# Mutating an antibody Fv against a bacterial DUF1311 domain-containing protein

Target sequence: MAIFSCLSLFGQSVSKHPIDVELDRCLQDSSGQSTAGMRECTYAAMDAWDDAMNKTYVELMMALSPASQDSLRQAQRAWLVFRDSQFALNDQVYMNDLNGTMYHVMASYANMDVVKRRAEELRNMMEIVKLK

Starting Fv: VH: QVQLVQSGAEVKKPGSSVKVSCKASGGYRFRNRASWVRQAPGQGLEWMGGINTRKGTANYAQKFQGRVTITADESTSTAYMELSSLRSEDTAVYYCARESGQLILGDLHVWGKGTTVTVSS VL: QSVLTQPPSVSAAPGQKVTISCSGSSSILGYRIVSWYQQLPGTAPKLLIYDNIERPSGIPDRFSGSKSGTSATLGITGLQTGDEADYYCGTGDVENPFYYVFGGGTKLTVL

A model of the two together, with the target as the first chain:
Amino acid sequence: MAIFSCLSLFGQSVSKHPIDVELDRCLQDSSGQSTAGMRECTYAAMDAWDDAMNKTYVELMMALSPASQDSLRQAQRAWLVFRDSQFALNDQVYMNDLNGTMYHVMASYANMDVVKRRAEELRNMMEIVKLK
Amino acid sequence: QVQLVQSGAEVKKPGSSVKVSCKASGGYRFRNRASWVRQAPGQGLEWMGGINTRKGTANYAQKFQGRVTITADESTSTAYMELSSLRSEDTAVYYCARESGQLILGDLHVWGKGTTVTVSS
Amino acid sequence: QSVLTQPPSVSAAPGQKVTISCSGSSSILGYRIVSWYQQLPGTAPKLLIYDNIERPSGIPDRFSGSKSGTSATLGITGLQTGDEADYYCGTGDVENPFYYVFGGGTKLTVL
């Protein structure tokens, strides 16, 4: 519903999130052409996804019933444990088991993607909740 | 564990400025947001402003707009707060505080020990 | 202007229970998350409660938080002399730009 409401005649499918657009812009900038710069762009995107995730968590808490709030709180607590364990795995594999500085960039991207996926999961739930 | 180490106490004259530093050590997740909070003797906590330490974008409480500048140097994991045109009313303890990233939500989880700034004629 | 109102002081005997209120406008507390901070004499503040009700690791369960509408409450049971401190509510959001505000603070005396 909300996907098409503001676009009138030619509704466009949701294709790119503003955070993804800014990541692409950062990576194309001259400062983003080094491996250190690529990592900084990716960490900035991860921070933005973390902010988006937390905003959606608060929106959900305001919209959900008390029983659902409790379930969401428990799920998010478990996800934080998963996040940290997955970060440790990604760092070990990409920065220690593999050889090369480009793998360090891949580690940062893999870690950012863990946060992005969670932000998208919570946003999807919030969009469904808003349809009621 | 994230720790915040602040610069030492300062004694300043009215009309001057002071710049307080806050260095973070440990913790990958502490790079989100840093805040500066002051407390005058016998008074409550007062949020002065904050910064996204990665992007360098700062935001200020209205009371301090125009007198406070908050910056960060990501390469040294250090945030700075500079307060200009000091008055005796600016005598206070100045705290830095950050989210740790270890809580579901945690506005100001980790605190520095504070920096005493005394402004006297 | 203070947007969060707390009583300036509360007191009770050891072993008893107190509550500390924090109220604000509907535009602030109607849809925002509340945190509570303890400041022992001569020390930096410490996070006591976040997400309205959650305790960080190391905070005993005799500290509790709740929120209803535009009012939040910190509850402390089994009062100990070591709980004598100033208590602040605070609220902000996770949006960019980030803004934060504290209540005026409540001095707890354990007599």

The site on the DUF1311 protein was helical, with an acidic patch (Asp47, Asp50, Asp51) leading past Asn54 to a hydrophobic stretch (Tyr57, Val58, Met61, Met62) and a group of arginines (Arg73, Arg77, Arg83). All structures and outcomes here are model predictions, untested by experiment.

Numbering is sequential along each chain, and residues without a heavy-chain or light-chain label belong to the target. Each variant was built on and compared with the reference, the best design up to that point.

## Light-chain Asp51Phe + Val94Gln

Light-chain Asp51 hydrogen-bonded to target Tyr57 and formed a salt bridge with Arg73, while light-chain Val94 rested against Asn54 and Lys55. The pair presumably made the binder far inferior to the reference.

The phenylalanine lay against Tyr57, Val58 and Met61, and the glutamine found no steady partner. Added hydrophobic contact apparently could not make up for the lost polar bonds and valine packing.

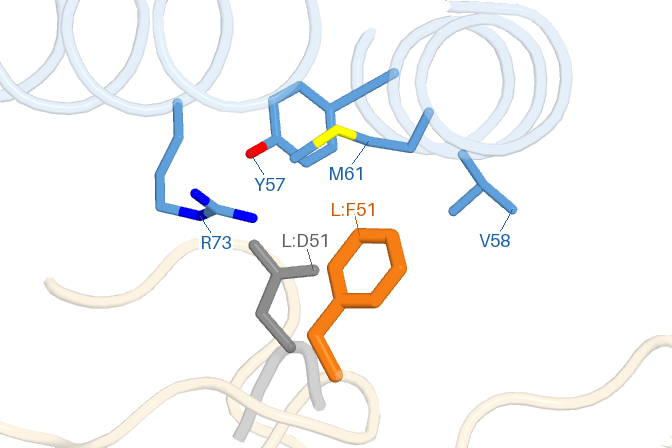
Light-chain Asp51Phe beside Tyr57, Val58, Met61 and Arg73, with the old side chain gray, the new one orange and target residues blue. Each close-up shows one of several predicted models, with close polar atoms joined by dashes; the discussion ignores those that don't recur across predictions.

## Heavy-chain Arg29Tyr + light-chain Asp51Ser + Ile53Val

Heavy-chain Arg29 grazed target Met46 and Asp47. Light-chain Asp51 bonded to Tyr57 and Arg73, and light-chain Ile53 leaned on that same arginine. The predicted outcome was a large loss of affinity.

The variant could not be placed reliably on the target. Shortening both light-chain residues may have loosened the hold on Arg73, though the heavy-chain mutation could also have contributed.

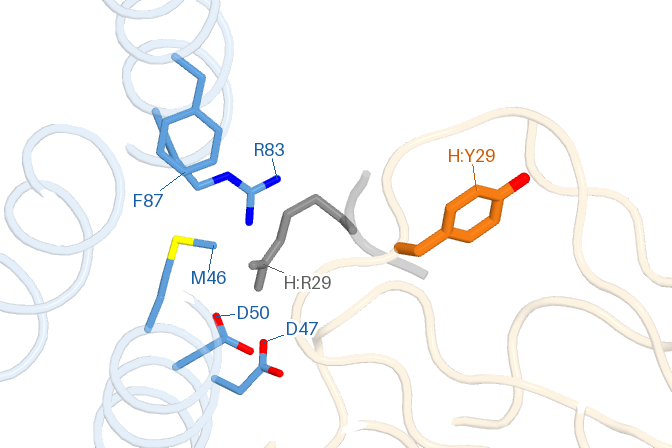
Heavy-chain Arg29Tyr, overlaid on the reference pose, near Met46, Asp47 and Asp50.

## Heavy-chain Tyr28Glu

Heavy-chain Tyr28, in CDR-H1, only brushed target Phe87. With glutamate there, predicted binding was greatly reduced.

No dependable pose emerged, and so faint a contact does not explain the loss. The ring may have supported its own loop, or the added negative charge may have suited the acidic patch poorly.

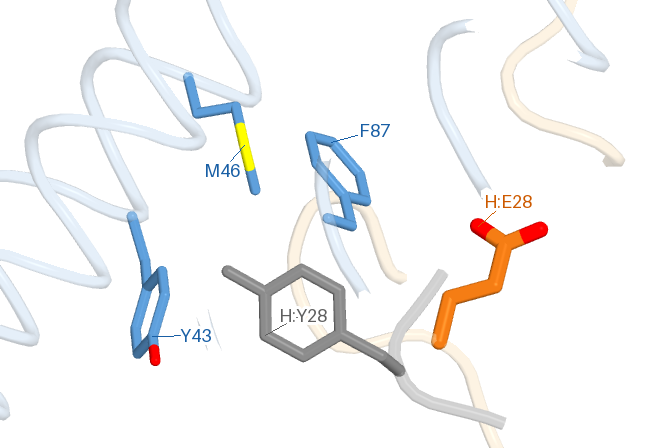
Heavy-chain Tyr28Glu, overlaid on the reference pose, near Tyr43, Met46 and Phe87.

## Heavy-chain Lys55Arg + Gly106Tyr + light-chain Ile33Leu

Heavy-chain Lys55 and Gly106 had no steady target contact, and light-chain Ile33 sat against Val58. According to the prediction, the combination made the binder better at holding the target, and it became the reference.

The arginine formed salt bridges with Asp47 and Asp51, while neighbouring heavy-chain Arg54 lost its bridge to Asp47. The tyrosine hydrogen-bonded to Asp51 and Asn54, and the leucine extended to Met61 and Met62. Hydrogen-bond donors now met the acidic patch and an aliphatic side chain met the methionines, so any of the three could have helped.

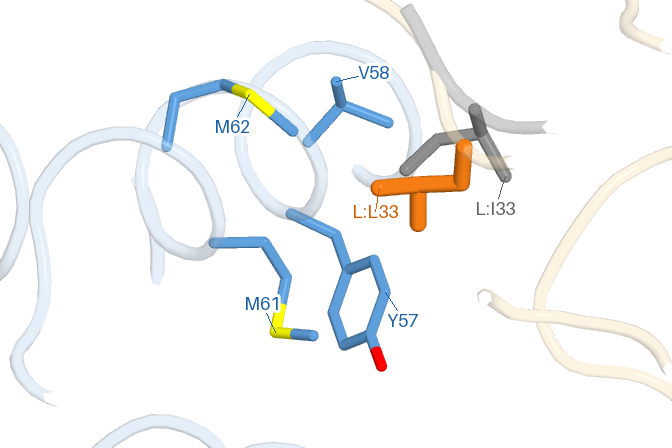
Light-chain Ile33Leu beside Tyr57, Val58, Met61 and Met62.

## Heavy-chain Arg31Thr + light-chain Asp51Tyr

Heavy-chain Arg31 formed a salt bridge with target Asp50 and a hydrogen bond with Asn54, but lay near the like-charged Arg83. Light-chain Asp51 still held Tyr57 and Arg73. With both mutations, affinity was expected to fall sharply.

The pose became uncertain. Each mutation removed a charge that complemented the target, plausibly weakening both chains' attachment at once.

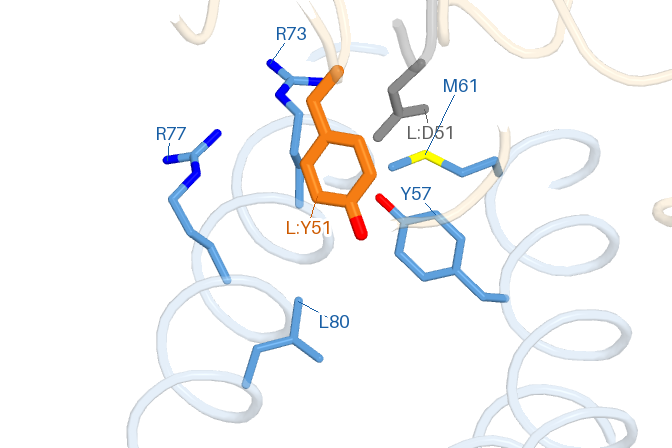
Light-chain Asp51Tyr near Tyr57, Met61, Arg73 and Arg77.

## Heavy-chain Arg33Lys + light-chain Tyr31Thr

Heavy-chain Arg33 paired with target Asp51, and light-chain Tyr31 by now only skimmed Val58 and Met62. The variant was predicted to bind better than the reference and replaced it.

The lysine kept the bridge to Asp51 and added one to Asp47, while the threonine remained marginal. The slimmer cation may have fitted better between the aspartates, although neither mutation was tried alone.

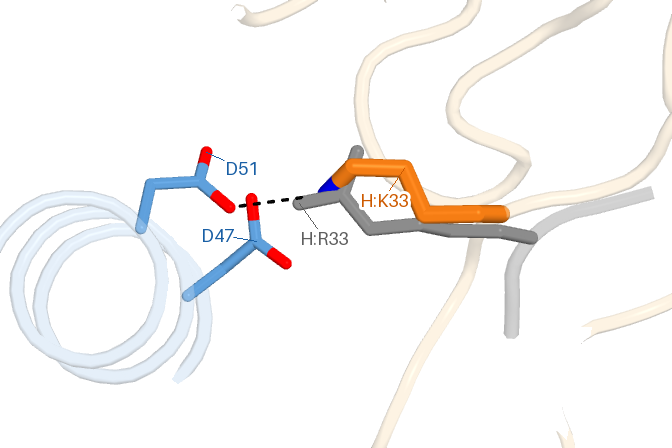
Heavy-chain Arg33Lys beside Asp47 and Asp51.

## Heavy-chain Asp107Pro

Heavy-chain Asp107, in CDR-H3, had no stable contact with the target. The predicted outcome was a gain of affinity, and the proline was carried forward.

It made no steady contact either, but heavy-chain Asn32 gained a hydrogen bond to Asp47, and heavy-chain Arg31 lost both its bridge to Asp50 and its proximity to Arg83. The benefit was probably indirect: proline may have stiffened the loop, or removing a negative charge may have eased the approach to the acidic patch.

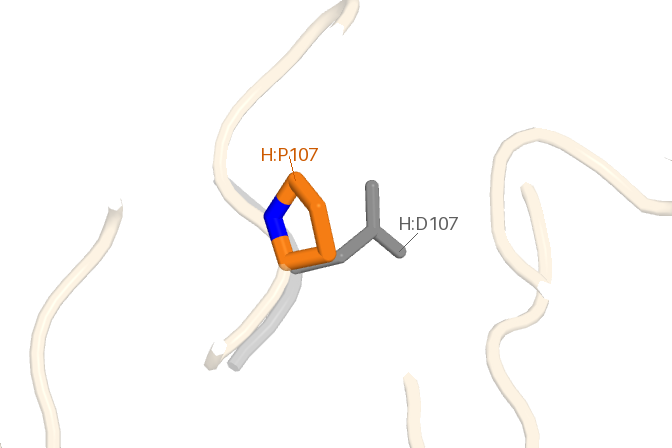
Heavy-chain Asp107Pro, with no target residue close enough to be drawn.

## Heavy-chain Arg54Tyr + Arg55Gly

Heavy-chain Arg54 lay along target Tyr43, Ala44 and Asp47. Heavy-chain Arg55 covered Ala44 and Ala48 and bridged to Asp47 and Asp51. With both replaced, binding was presumably reduced, and the reference stood.

The tyrosine retained only Tyr43, and the glycine had no steady contact. CDR-H2 had given up positive charge and packing opposite the aspartates, a likely cause.

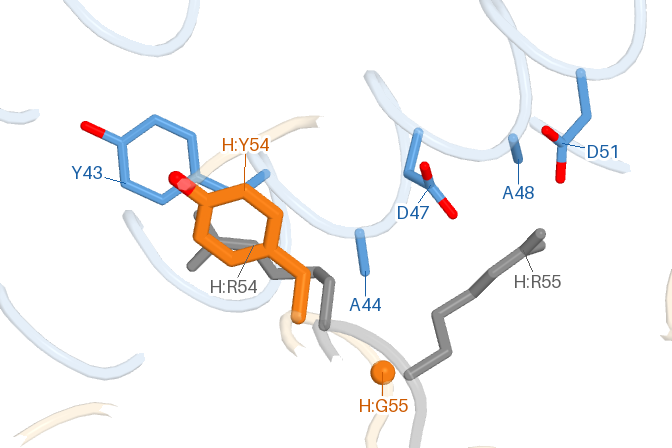
Heavy-chain Arg54Tyr + Arg55Gly beside Tyr43, Ala44, Asp47, Ala48 and Asp51.

## Heavy-chain Tyr106Asn

Heavy-chain Tyr106 hydrogen-bonded to target Asp50, Asp51 and Asn54 and also packed against Asn54. According to the prediction, asparagine made the binder worse at holding the target.

The new side chain scarcely reached Asn54. Asparagine can also donate hydrogen bonds, so the tyrosine's length and ring were probably what mattered. This single mutation supported a role for the tyrosine in the earlier gain.

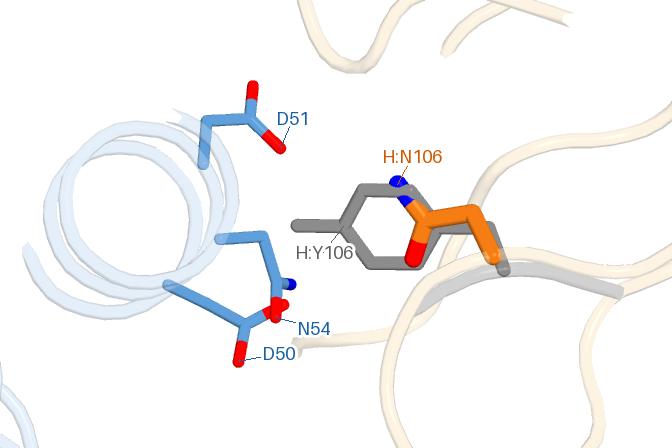
Heavy-chain Tyr106Asn beside Asp50, Asp51 and Asn54.

## Heavy-chain Leu105Ile + light-chain Tyr50Trp + Asp51Leu

Heavy-chain Leu105 nestled against target Asn54, Tyr57 and Val58. Light-chain Tyr50, a framework residue, grazed Arg77, and light-chain Asp51 bonded to Tyr57 and Arg73. Together the mutations were expected to lower affinity greatly.

The Fv adopted a different pose, with the isoleucine on Asp47, the new leucine on Asn54 and Tyr57, and the tryptophan without a steady partner. The light-chain aspartate may have helped fix the binder's orientation, though it was never replaced alone.

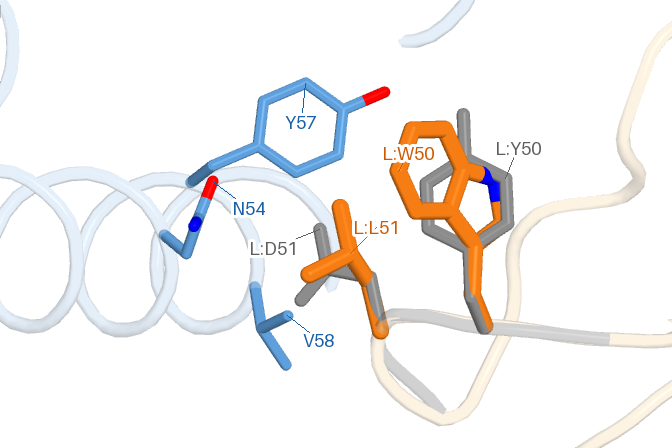
Light-chain Tyr50Trp + Asp51Leu near Asn54, Tyr57 and Val58, with the reference overlaid on the variant's pose.

## Heavy-chain Arg55Gln + light-chain Thr31Leu + Glu54Tyr

Heavy-chain Arg55 bridged to target Asp47 and Asp51, light-chain Thr31 skimmed Val58 and Met62, and light-chain Glu54 bridged to Arg73 and Arg77. This set presumably left the binder far inferior to the reference.

The glutamine hardly touched Ala44 and Asp47, the leucine stayed peripheral, and the tyrosine lay against both arginines without a charge to offer. Heavy-chain Tyr106 also lost its hydrogen bonds to Asp50. A weaker hold on the acidic patch probably contributed.

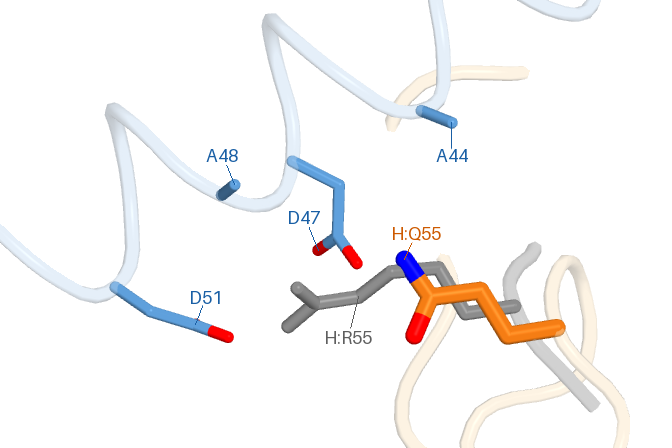
Heavy-chain Arg55Gln near Ala44, Asp47, Ala48 and Asp51.

## Heavy-chain Arg55Ser + Gly101Ser + light-chain Val94Ala

Heavy-chain Arg55 paired with target Asp47 and Asp51, the backbone of heavy-chain Gly101 hydrogen-bonded to Arg83, and light-chain Val94 touched Asn54 and Lys55. The predicted outcome was a large loss of affinity.

Heavy-chain Ser55 had no steady contact, heavy-chain Ser101 preserved the backbone bond, and the alanine kept only Lys55. Heavy-chain Phe30 also slipped off Met46 and Asp50. The missing arginine was the likeliest cause, perhaps compounded by the lost packing.

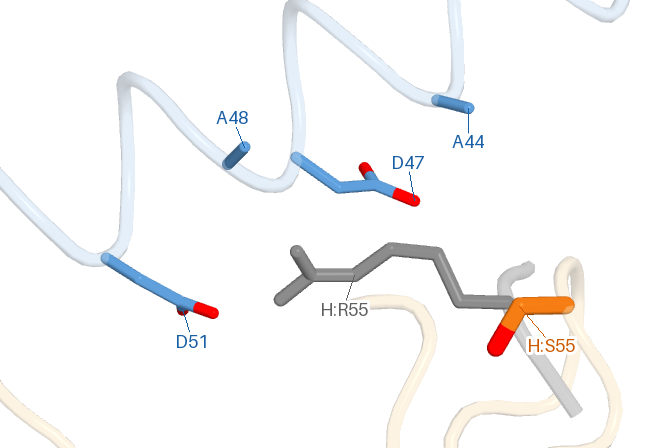
Heavy-chain Arg55Ser near Ala44, Asp47, Ala48 and Asp51.

## Light-chain Thr31Trp + Glu95Trp

Light-chain Thr31 lay at the fringe of target Val58 and Met62, and light-chain Glu95 formed a salt bridge with Lys55. With both tryptophans in place, predicted binding was reduced.

The rings settled on Met62 and Val58 respectively, but the salt bridge was gone and heavy-chain Tyr106 lost its bonds to Asp50. Extra hydrophobic bulk seemed a poor trade for these polar contacts.

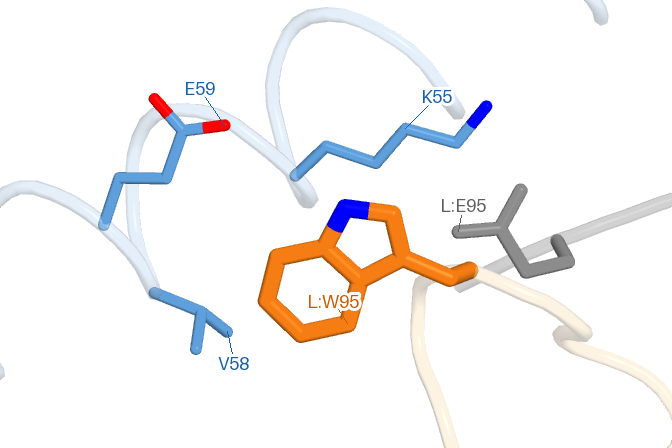
Light-chain Glu95Trp beside Lys55, Val58 and Glu59.

## Heavy-chain Phe30Leu + Gly101Ser

Heavy-chain Phe30 rested on target Met46, Asp50 and Arg83, and heavy-chain Gly101 bound Arg83 through its backbone. According to the prediction, the pair made the binder about as good at holding the target, and the reference was kept.

The leucine retained Met46 and Arg83 and exchanged Asp50 for Phe87, suggesting that an aromatic ring was not required. The serine again kept the backbone bond, making it an unlikely cause of the earlier loss.

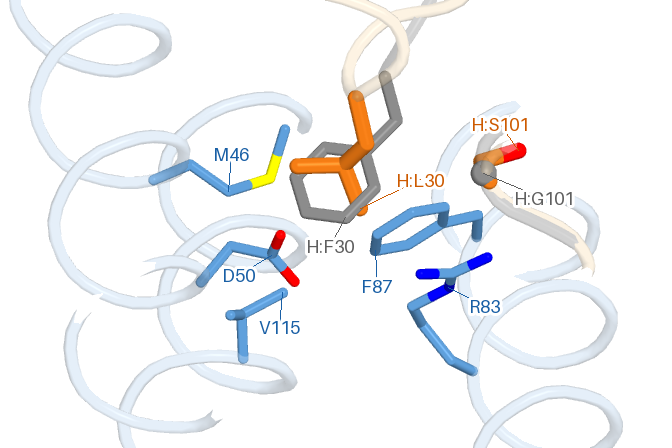
Heavy-chain Phe30Leu + Gly101Ser near Met46, Asp50, Arg83 and Phe87.

## Light-chain Gly30Glu + Glu54Thr

Light-chain Gly30 brushed target Met62, and light-chain Glu54 bridged to Arg73 and Arg77. With these mutations, affinity was expected to hold roughly steady, so the reference remained.

The new glutamate stayed marginal, and the threonine touched only Arg77. The lost salt bridges were apparently dispensable, perhaps because light-chain Asp51 remained available to Arg73. That also pointed toward heavy-chain Arg55Gln as a cause of the loss in the variant carrying light-chain Glu54Tyr.

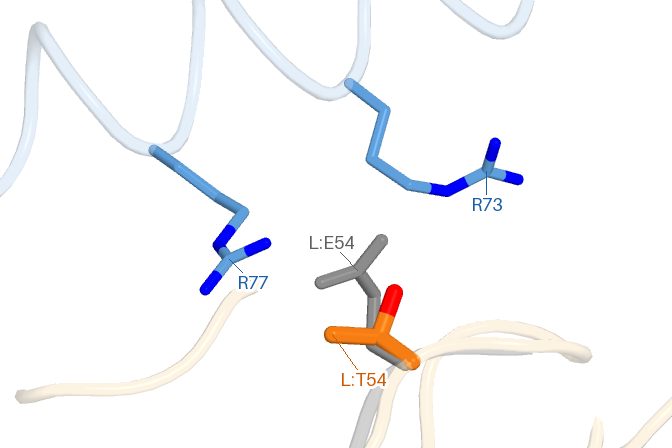
Light-chain Glu54Thr beside Arg73 and Arg77.

## The final design and what the target wants

The best design carried heavy-chain Arg33Lys + Lys55Arg + Gly106Tyr + Asp107Pro and light-chain Tyr31Thr + Ile33Leu. It was predicted to bind far better than the starting Fv, with a confidently modelled interface.

Final Fv: VH: QVQLVQSGAEVKKPGSSVKVSCKASGGYRFRNKASWVRQAPGQGLEWMGGINTRRGTANYAQKFQGRVTITADESTSTAYMELSSLRSEDTAVYYCARESGQLILYPLHVWGKGTTVTVSS VL: QSVLTQPPSVSAAPGQKVTISCSGSSSILGTRLVSWYQQLPGTAPKLLIYDNIERPSGIPDRFSGSKSGTSATLGITGLQTGDEADYYCGTGDVENPFYYVFGGGTKLTVL

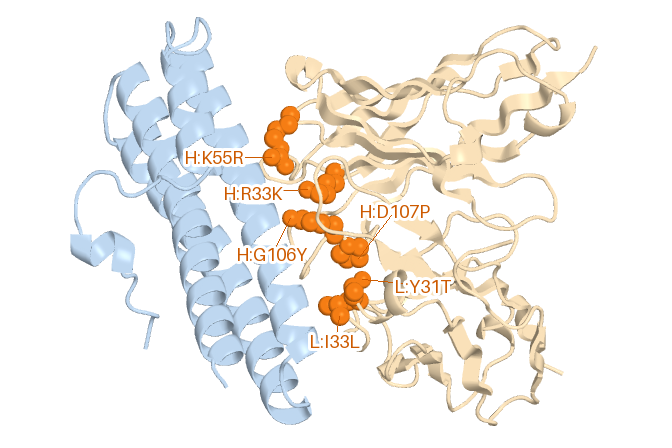
The final complex, with the target pale blue, the binder pale orange and side chains that differ from the start as orange spheres.

At the target's acidic patch, the predictions favored cations and long hydrogen-bond donors: heavy-chain Arg55 across Asp47 and Asp51, heavy-chain Lys33 at Asp51, and heavy-chain Tyr106 reaching Asp50, Asp51 and Asn54, followed by proline. Around Tyr57, Val58 and the methionines, the best design used aliphatic side chains: heavy-chain Ile104 and Leu105 and light-chain Leu33. The predictions also favored keeping light-chain Asp51 against Tyr57 and Arg73 and, less firmly, light-chain Val94 and Glu95 against Lys55.

Heavy-chain positions 30 and 101 and light-chain positions 30 and 54 tolerated some change. The predictions argued against glutamate at heavy-chain 28, a short side chain at heavy-chain 106, and trading salt bridges for aromatic bulk. Every variant that replaced heavy-chain Arg55 or light-chain Asp51 fared worse, although always in company with other mutations.